# Antibody variants against a cupin domain-containing protein

Target, a cupin domain-containing protein: MEAVKDASHLYEVERRATHAERPGFRINEIQISSNQKVPWHYHNNVQDTFYVLRGTIRIFLRDPKEEVRLGPGETFSVRPKRSHLVVNGGDTSATFLVLQGIGEYDFVPLT

Starting antibody Fv, with heavy and light chains each numbered sequentially: VH: QITLKESGPTLVKPTQTLTLTCTFSGFSFTDVLEYISWIRQPPGKALEWLALIYSDDDKRNNPSLKSRLTVTKDTSKNQVVLTMTNMDPVDTATYYCARGGIFSMFAYWGQGTLVTVSS VL: DIQMTQSPSSLSTSVGDRVTITCRASQGISKSLAWYQQKPGKAPKLLIYEASKLQSGVASRFSGSGSGTDFTFTISSLQPEDVATYFCQQDKYIPFTFGQGTKLEIK

Modelled complex:
């Protein structure tokens, strides 16, 4: 598995938008269908903070095993180096922000 | 019908390397929430978890045996392989492969294979 | 490593009786606990997962409860075919760990 700086080609989403990007920090908006996911991955340096705008998401984590379900207005943060998977939690599209930082962004896919 | 079956030698001499193959059918091992694990049971003793491999090829070994264990998969053959180095008589056990998942625990087990380690 | 302590280690009771087995984890595991049945010469059979959820095809007389560190497994009315050894197992933390088992017999 090799880290990449741009993960947009590694999985499909309904819509993606960047709201802010500066050295060591970015805010992305992601919309996924009920069948789309952000695959298992981790970041070496950045913390992810998820903020749900519409619908629900489920975040699965390893080491230790954890599942978190988030609805609109709810947040959850994943520390650097912790593997996680993000799936849609329901039957309709889910929209969420990913606030990433502070640190150099990468994306380490597990496949 | 989901099945798993362990295969490999039943008698191994001390210091040798054990290689066990788990052959599975009835699923393609593509669900990202699933893993296949190796678990052993010495005669009359508790189960001991050895290792797992996720469908995305991520792996975990029991830290107590970490340097002795290697787990790999070959999806084209529906197989998961355990390699365990430097076998000792205390490693005599029935070895199982089992399919688990984040929410399902180990719902599917192979029949097990007894591996005896003696001179 | 999370130690899983079962109680009792063995139990002898009558057909129709209620059976209760407990399992304690050495630290919190939320609901990440399973119960298995194992008969001699056979692989374990999953009965309960996520502390309280009944596995498909398992009789409704089996149940589980608990969260955190303290867990209970219950057979509401013991049947002759329930003679076996019962194990708890946690899957929250690597390595996954099993209880030592409770041997259940009929008087």
């Amino acid at each position: 598995m090799e880290a990449v700086k741009d993960a947009s080609h590694l999985y499909e989403v309904e819509r993606r938008a960047t709201h802010a990007e500066r050295p060591g920090f970015r805010i992305n908006e992601i919309q996924i269908s009920s069948n789309q996911k952000v695959p298992w991955h981790y970041h070496n340096n950045v913390q992810d903070t998820f903020y749900v705008l519409r619908g629900t998401i489920r975040i699965f984590l390893r080491d230790p095993k954890e599942e978190v379900r988030l609805g609109p207005g709810e947040t959850f943060s994943v520390r650097p180096k912790r593997s996680h998977l993000v799936v849609n939690g329901g039957d309709t599209s889910a929209t969420f922000l990913v606030l990433q930082g502070i640190g150099e962004y990468d994306f380490v896919p597990l496949t | 019908q989901i099945t798993l079956k362990e295969s490999g030698p039943t008698l191994v001499k001390p210091t040798q390397t054990l290689t066990l193959t788990c052959t599975f059918s009835g699923f393609s091992f593509t669900d990202v929430l699933e893993y296949i694990s190796w678990i052993r049971q010495p005669p009359g003793k508790a189960l001991e978890w050895l290792a797992l491999i996720y469908s995305d090829d991520d792996k975990r070994n029991n830290p107590s045996l970490k340097s002795r264990l290697t787990v790999t998969k070959d999806t084209s053959k529906n197989q998961v392989v355990l390699t365990m180095t430097n076998m000792d008589p205390v490693d005599t056990a029935t070895y199982y492969c089992a399919r688990g998942g984040i929410f399902s625990m180990f719902a599917y087990w192979g029949q097990g294979t007894l591996v005896t380690v003696s001179s | 490593d999370i130690q899983m302590t079962q109680s009792p280690s063995s139990l002898s009771t009558s057909v129709g009786d209620r059976v209760t087995i407990t399992c304690r984890a050495s630290q919190g595991i939320s609901k990440s606990l399973a119960w298995y049945q194992q008969k001699p010469g056979k692989a374990p059979k999953l009965l309960i997962y996520e502390a309280s959820k009944l596995q498909s095809g398992v009789a409704s007389r089996f149940s589980g409860s608990g969260s955190g560190t303290d867990f209970t497994f219950t057979i509401s009315s013991l049947q002759p075919e329930d003679v076996a050894t019962y194990f708890c197992q946690q899957d929250k933390y690597i390595p996954f760990t099993f209880g030592q088992g409770t041997k259940l017999e009929i008087k």

All structures here are computed models of target and binder, and all outcomes are predictions rather than measurements.

## Heavy Tyr54Glu / light Lys92Gln

Heavy Tyr54Glu/light Lys92Gln is predicted to impair binding relative to the starting design, which remains the template. Originally, heavy Tyr54 in CDR-H2 lies against target Arg62, and light Lys92 in CDR-L3 hydrogen-bonds to the backbone of target Lys65. The variant cannot be placed reliably on the target, so its contacts are unknown and neither change can be singled out.

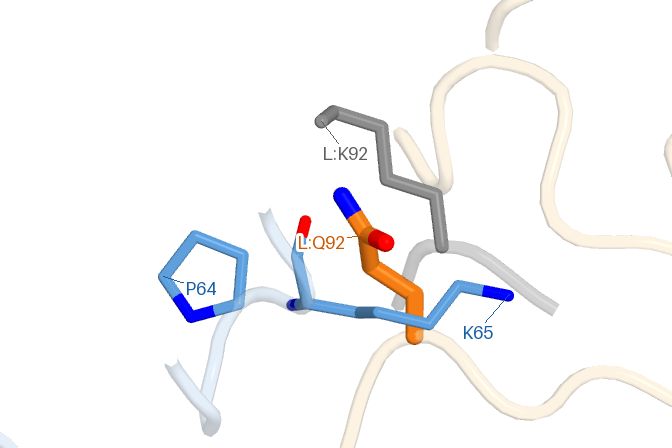
Light Lys92Gln beside target Pro64 and Lys65, with the old side chain gray, the new one orange and target residues blue. In every panel, a dashed line is a polar contact in that particular model; the discussion ignores those that don't recur across predictions.

## Heavy Tyr54Leu / light Ser32Leu

With heavy Tyr54Leu/light Ser32Leu, predicted affinity is far lower. In the template, light Ser32 in CDR-L1 only grazes target Lys65. Again no dependable binding geometry emerges. Both variants remove the heavy Tyr54 ring, which suggests, without proving, that a flat aromatic face suits target Arg62.

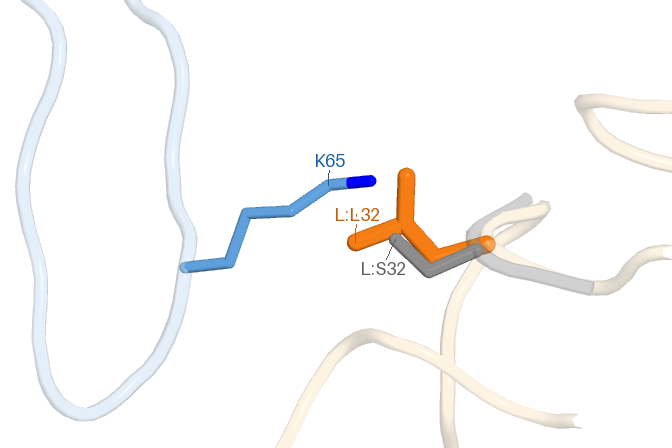
Light Ser32Leu near target Lys65, with the variant superimposed on the template's pose.

## Heavy Val32Thr/Tyr35Met

The predicted effect of heavy Val32Thr/Tyr35Met is positive, and this variant becomes the template. Both changes lie in CDR-H1. Val32 touches target Trp40 and hydrogen-bonds to it through the backbone. Threonine, similar in shape but polar, also touches and hydrogen-bonds to Trp40, while its backbone bonds to target Arg62. Neither residue at heavy 35 makes steady contact with the target.

Elsewhere, heavy Met105 replaces light Asp91 in packing against target Lys65, while heavy Ile102 and Phe103 draw away from target Trp40 and Phe60, respectively. The gain cannot be assigned to either change alone.

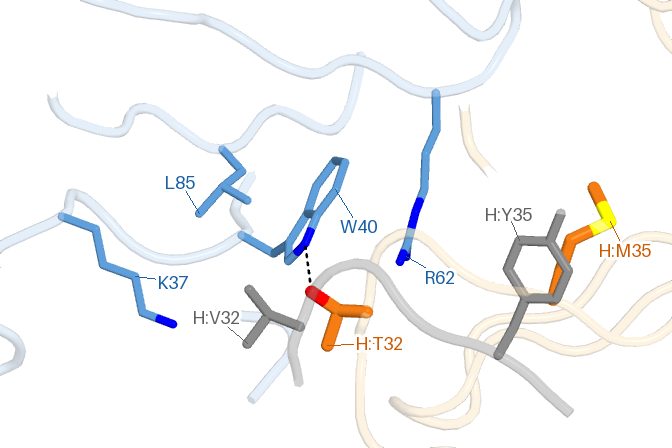
Heavy Val32Thr/Tyr35Met with target Lys37, Trp40, Arg62 and Leu85.

## Heavy Leu33Met

Heavy Leu33Met lowers predicted affinity. Leucine at this CDR-H1 position rests on target Phe60, and methionine reaches target Trp40 as well. Light Lys92 also gains a main-chain hydrogen bond with target Lys65. These contacts do not explain the loss, though ordering a more flexible side chain may carry a cost.

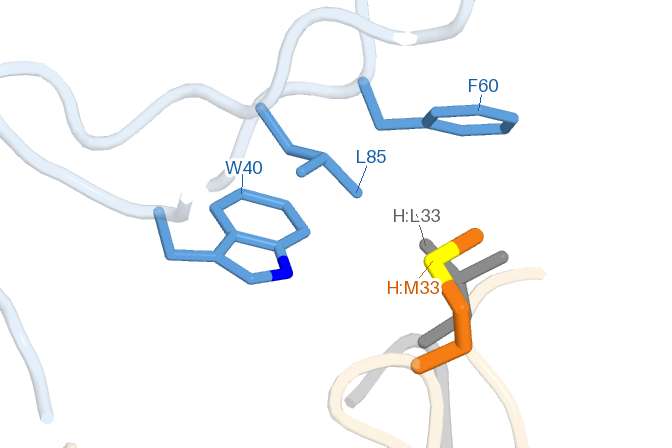
Heavy Leu33Met with target Trp40, Phe60 and Leu85.

## Heavy Ile102Phe

Heavy Ile102Phe is predicted to improve binding and is carried forward. In CDR-H3, isoleucine contacts target Phe60 and Lys65, with a hydrogen bond from its backbone to Lys65. Phenylalanine preserves all this and extends to target Glu66, so the broader ring plausibly covers the surface more fully.

Heavy Phe103 also regains target Phe60, and light Glu50 in CDR-L2 forms a salt bridge with target Lys65 as heavy Met105 eases away from it.

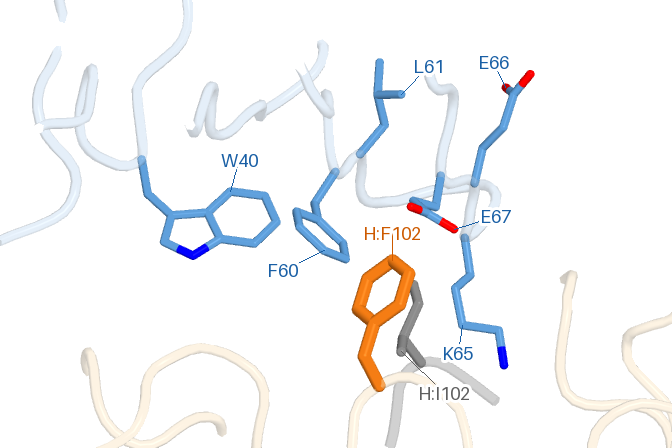
Heavy Ile102Phe with target Trp40, Phe60, Leu61, Lys65, Glu66 and Glu67.

## Heavy Phe103Leu

Heavy Phe103Leu leaves predicted affinity essentially unchanged, so the template stands. This CDR-H3 phenylalanine spans target Phe60 and Glu67, whereas leucine reaches only Glu67. Target Lys65 loses its salt bridge with light Glu50 but gains packing from heavy Met105, which may compensate.

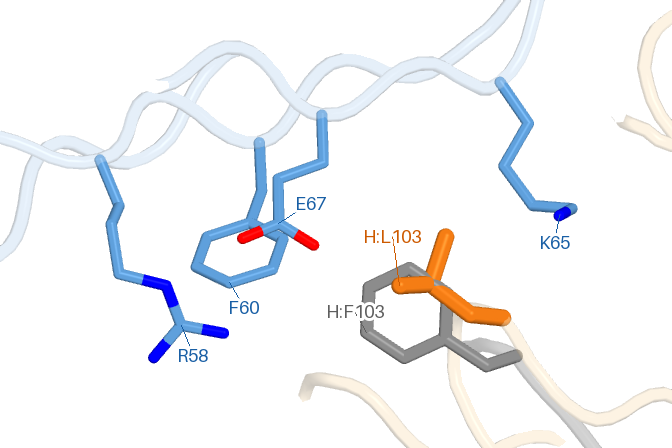
Heavy Phe103Leu with target Arg58, Phe60, Lys65 and Glu67.

## Heavy Phe103Leu/Met105Leu

For heavy Phe103Leu/Met105Leu, the predicted effect is negative. Leu103 gives up the ring's packing and merely brushes target Lys65 and Glu67. Leu105, like the template's methionine, hardly meets Lys65. A new contact between heavy Leu33 and target Leu85 is apparently too little to offset this. Losing the ring may be tolerable only when a neighbor such as Met105 can move in.

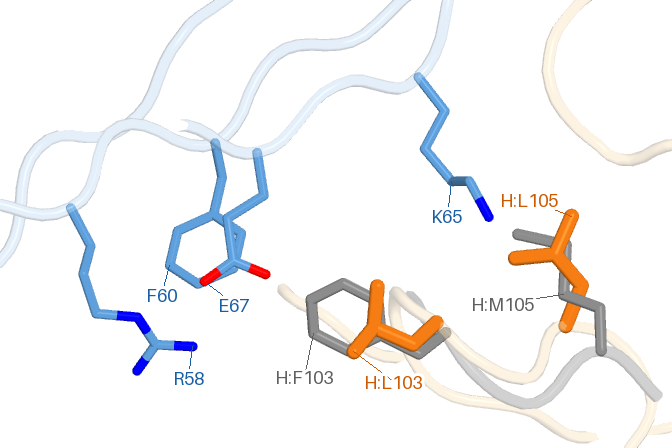
Heavy Phe103Leu/Met105Leu with target Arg58, Phe60, Lys65 and Glu67.

## Heavy Phe102His

Heavy Phe102His is predicted to impair binding severely. Histidine retains the contacts with target Phe60 and Lys65, including the backbone hydrogen bond, but loses target Glu66. The binder shifts, and the salt bridge from light Glu50 to target Lys65 breaks. Aromatic character alone seems insufficient when the ring is smaller and more polar.

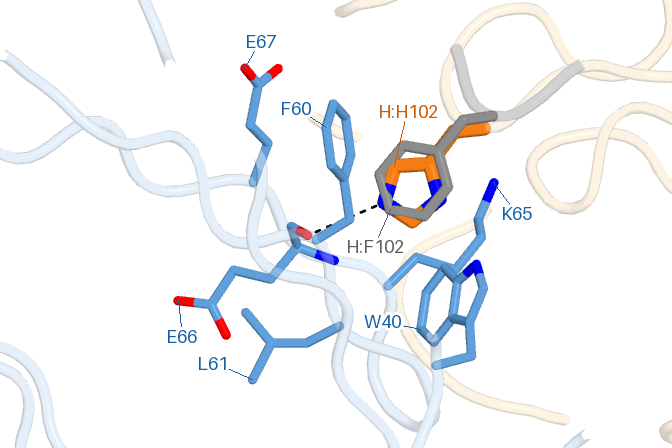
Heavy Phe102His with target Trp40, Phe60, Leu61, Lys65, Glu66 and Glu67.

## Light Lys92Tyr

Predicted affinity is lower with light Lys92Tyr. Both residues lie against target Pro64, but tyrosine loses the hydrogen bonds that lysine's main chain and side chain make to the backbone of target Lys65. The light Glu50 salt bridge also goes, as does the contact of heavy Phe103 with target Phe60. Heavy Met105 and light Asp91 close in on target Lys65, but their packing seems a poor substitute for the polar bonds.

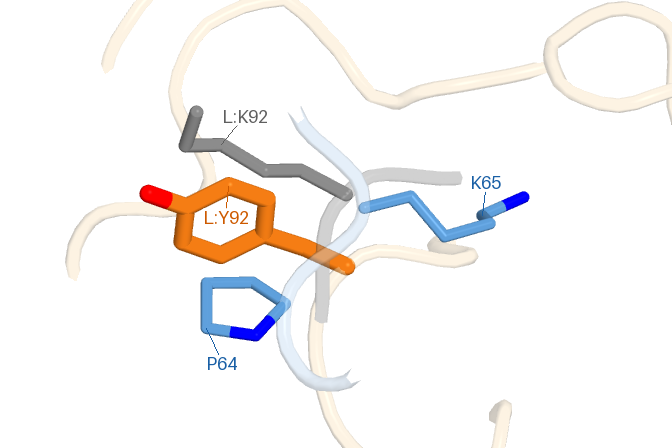
Light Lys92Tyr with target Pro64 and Lys65.

## Heavy Phe102Tyr / light Lys92Arg

The predicted effect of heavy Phe102Tyr/light Lys92Arg is roughly neutral, and the template is retained. Tyrosine keeps phenylalanine's contacts and adds hydrogen bonds to the backbone of target Leu61 and Glu66. Arginine preserves the bonds to target Lys65 but leaves target Pro64. The changes may offset each other, or each may matter little.

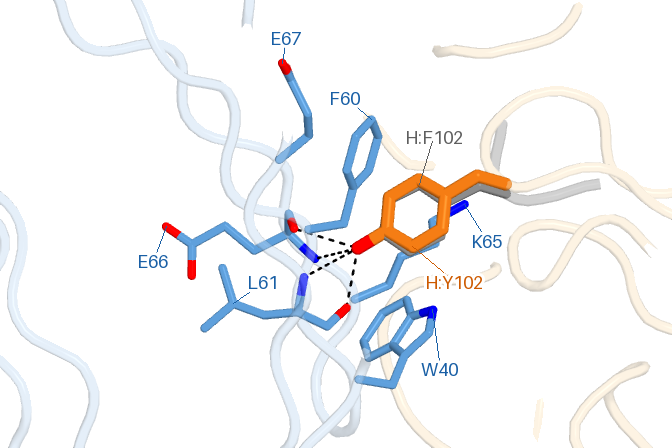
Heavy Phe102Tyr with target Trp40, Phe60, Leu61, Lys65, Glu66 and Glu67.

## Heavy Thr32Val

Heavy Thr32Val gives higher predicted affinity and enters the template. Threonine's contacts with target Trp40 and Arg62 give way to packing against target Lys37 and Leu85, with a hydrogen bond from valine's backbone to Trp40. Heavy Asp56 now also touches that tryptophan.

A methyl group probably suits the leucine and the hydrocarbon stem of lysine better than a hydroxyl does. Because this restores the starting residue, it hints that heavy Tyr35Met drove the earlier paired gain, although that change is never tested alone.

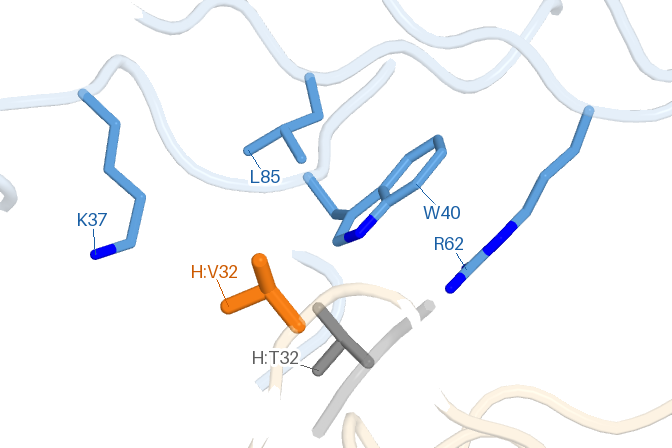
Heavy Thr32Val with target Lys37, Trp40, Arg62 and Leu85.

## Heavy Arg60Lys / light Lys92Asp

Heavy Arg60Lys/light Lys92Asp has a strongly negative predicted effect. Heavy Arg60 in CDR-H2 forms a salt bridge with target Asp63, whereas lysine touches target Thr111 instead. Light Asp92 abandons target Pro64 and Lys65, bonds through its backbone to target Arg62, and brings a negative charge close to Asp63.

The binder shifts and finds other contacts, but heavy Tyr54 leaves target Arg62 and heavy Val32 loses its bond to target Trp40. Disturbed charge pairing around Asp63 is a likely cause, to which either change could contribute.

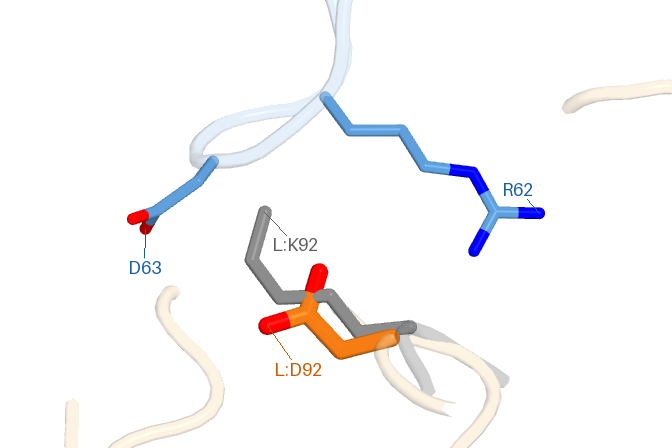
Light Lys92Asp near target Arg62 and Asp63, with the template superimposed on the variant's pose.

## Light Ser32Asp

Light Ser32Asp makes little difference to predicted binding and is not kept. Where serine only skims target Lys65, aspartate lies against it and forms a salt bridge. However, light Glu50 loses its own bridge to that lysine, so one acidic partner appears simply to replace another.

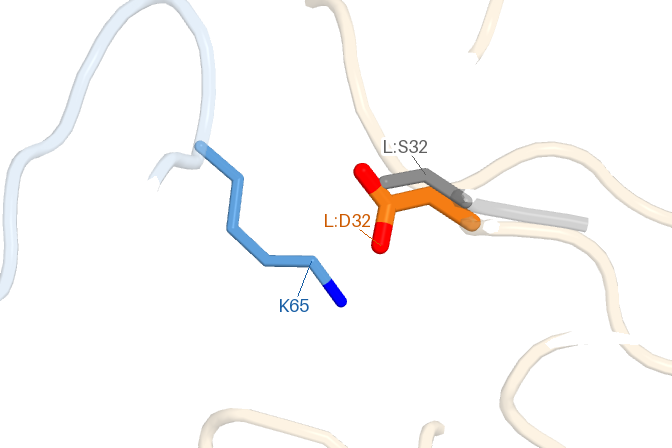
Light Ser32Asp with target Lys65.

## Heavy Asp56Tyr

With heavy Asp56Tyr, predicted affinity is much lower. Both residues at this CDR-H2 position contact target Trp40, Leu110 and Thr111, but tyrosine trades the salt bridge with target Arg62 for a hydrogen bond. Heavy Asp58 also loses its bridge to Arg62 and its contact with Leu110. Although heavy Tyr54 gains a hydrogen bond to that arginine, neutral partners seem unable to replace the carboxylates.

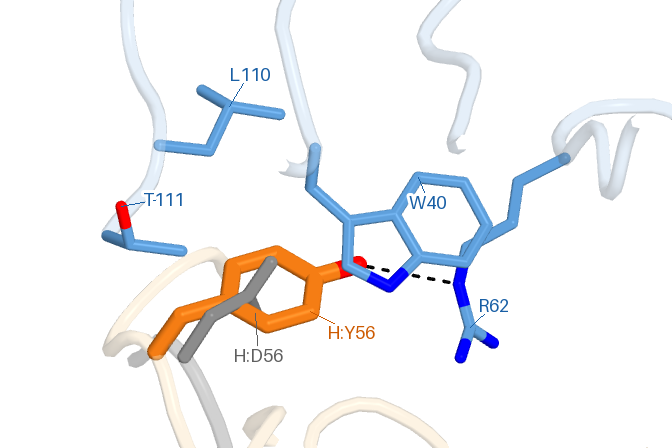
Heavy Asp56Tyr with target Trp40, Arg62, Leu110 and Thr111.

## Heavy Val32Ile/Asp56Tyr

Heavy Val32Ile/Asp56Tyr is predicted to impair binding greatly. Isoleucine keeps valine's contacts and adds packing against target Trp40, while Tyr56 again offers target Arg62 only a hydrogen bond. Heavy Asp58 loses target Leu110 but this time keeps its salt bridge, which points to the missing charge at heavy 56 as a likely common cause.

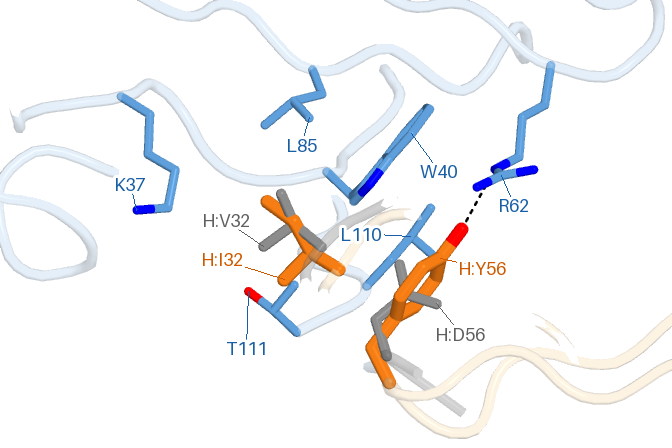
Heavy Val32Ile/Asp56Tyr with target Lys37, Trp40, Arg62, Leu85, Leu110 and Thr111.

## Heavy Phe103Leu / light Ile94Leu

The predicted effect of heavy Phe103Leu/light Ile94Leu is negative. The ring's packing against target Phe60 and Glu67 dwindles to glancing contact with target Lys65 and Glu67. Either residue at light 94, in CDR-L3, scarcely reaches target Asp63. Since Phe103Leu alone is neutral in an earlier template, the light-chain change or the combination may be responsible.

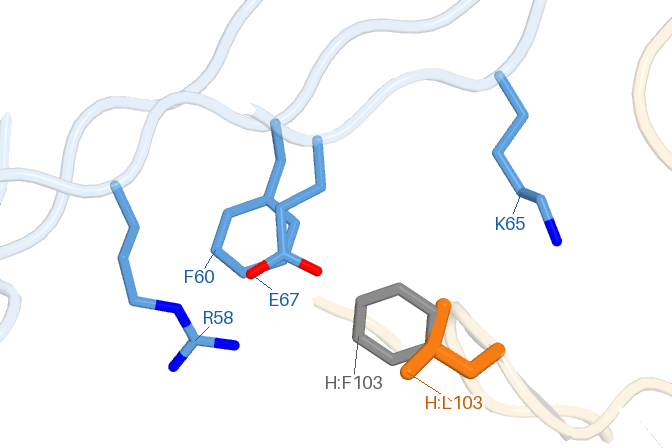
Heavy Phe103Leu with target Arg58, Phe60, Lys65 and Glu67.

## Heavy Leu33Lys

Heavy Leu33Lys sharply lowers predicted affinity. Lysine still rests on target Phe60, as leucine does, but places a positive charge near target Arg58. Repulsion, together with the cost of stripping water from a charge on a hydrophobic surface, probably accounts for the loss.

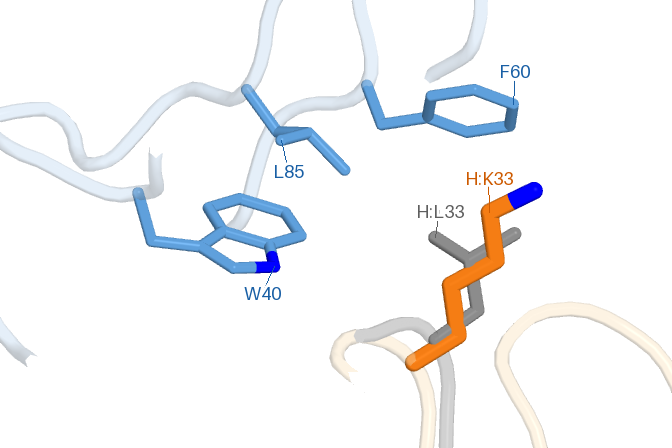
Heavy Leu33Lys with target Trp40, Phe60 and Leu85.

## What the target wants from a binder

The best design overall carries heavy Tyr35Met/Ile102Phe. Its interface is modeled with confidence, and its predicted affinity is far higher than that of the starting design.

Final sequence: VH: QITLKESGPTLVKPTQTLTLTCTFSGFSFTDVLEMISWIRQPPGKALEWLALIYSDDDKRNNPSLKSRLTVTKDTSKNQVVLTMTNMDPVDTATYYCARGGFFSMFAYWGQGTLVTVSS VL: DIQMTQSPSSLSTSVGDRVTITCRASQGISKSLAWYQQKPGKAPKLLIYEASKLQSGVASRFSGSGSGTDFTFTISSLQPEDVATYFCQQDKYIPFTFGQGTKLEIK

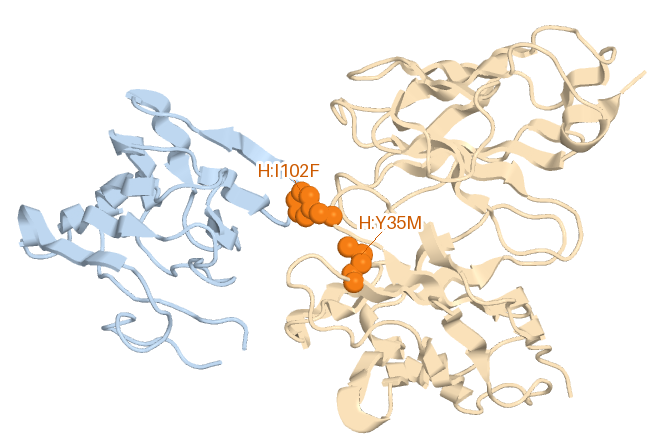
The whole final complex, target pale blue and binder pale orange, with heavy Tyr35Met/Ile102Phe as orange spheres.

The predictions favor complementary charges along the target loop from Arg62 to Lys65. Heavy Asp56 and Asp58 pair with target Arg62, with the heavy Tyr54 ring alongside. Heavy Arg60 pairs with target Asp63, and light Glu50 and Asp91 with target Lys65. Light 92 is best served by lysine, or perhaps arginine, bonding to the loop's backbone, while light Tyr93 covers target Pro64.

Around target Phe60 and Leu85, the models favor hydrophobic side chains: valine at heavy 32, leucine at heavy 33 and phenylalanine, or possibly tyrosine, at heavy 102. Phenylalanine is the safer choice at heavy 103, where leucine is tolerated alone but not in the combinations tried. Methionine at heavy 35 may help indirectly.

The predictions disfavor positive charge near target Arg58, histidine at heavy 102, and tyrosine at heavy 56 or light 92. Paired changes also caution against removing heavy Tyr54 or placing an acid beside target Asp63. An added contact is not expected to strengthen binding when it merely displaces an equivalent one.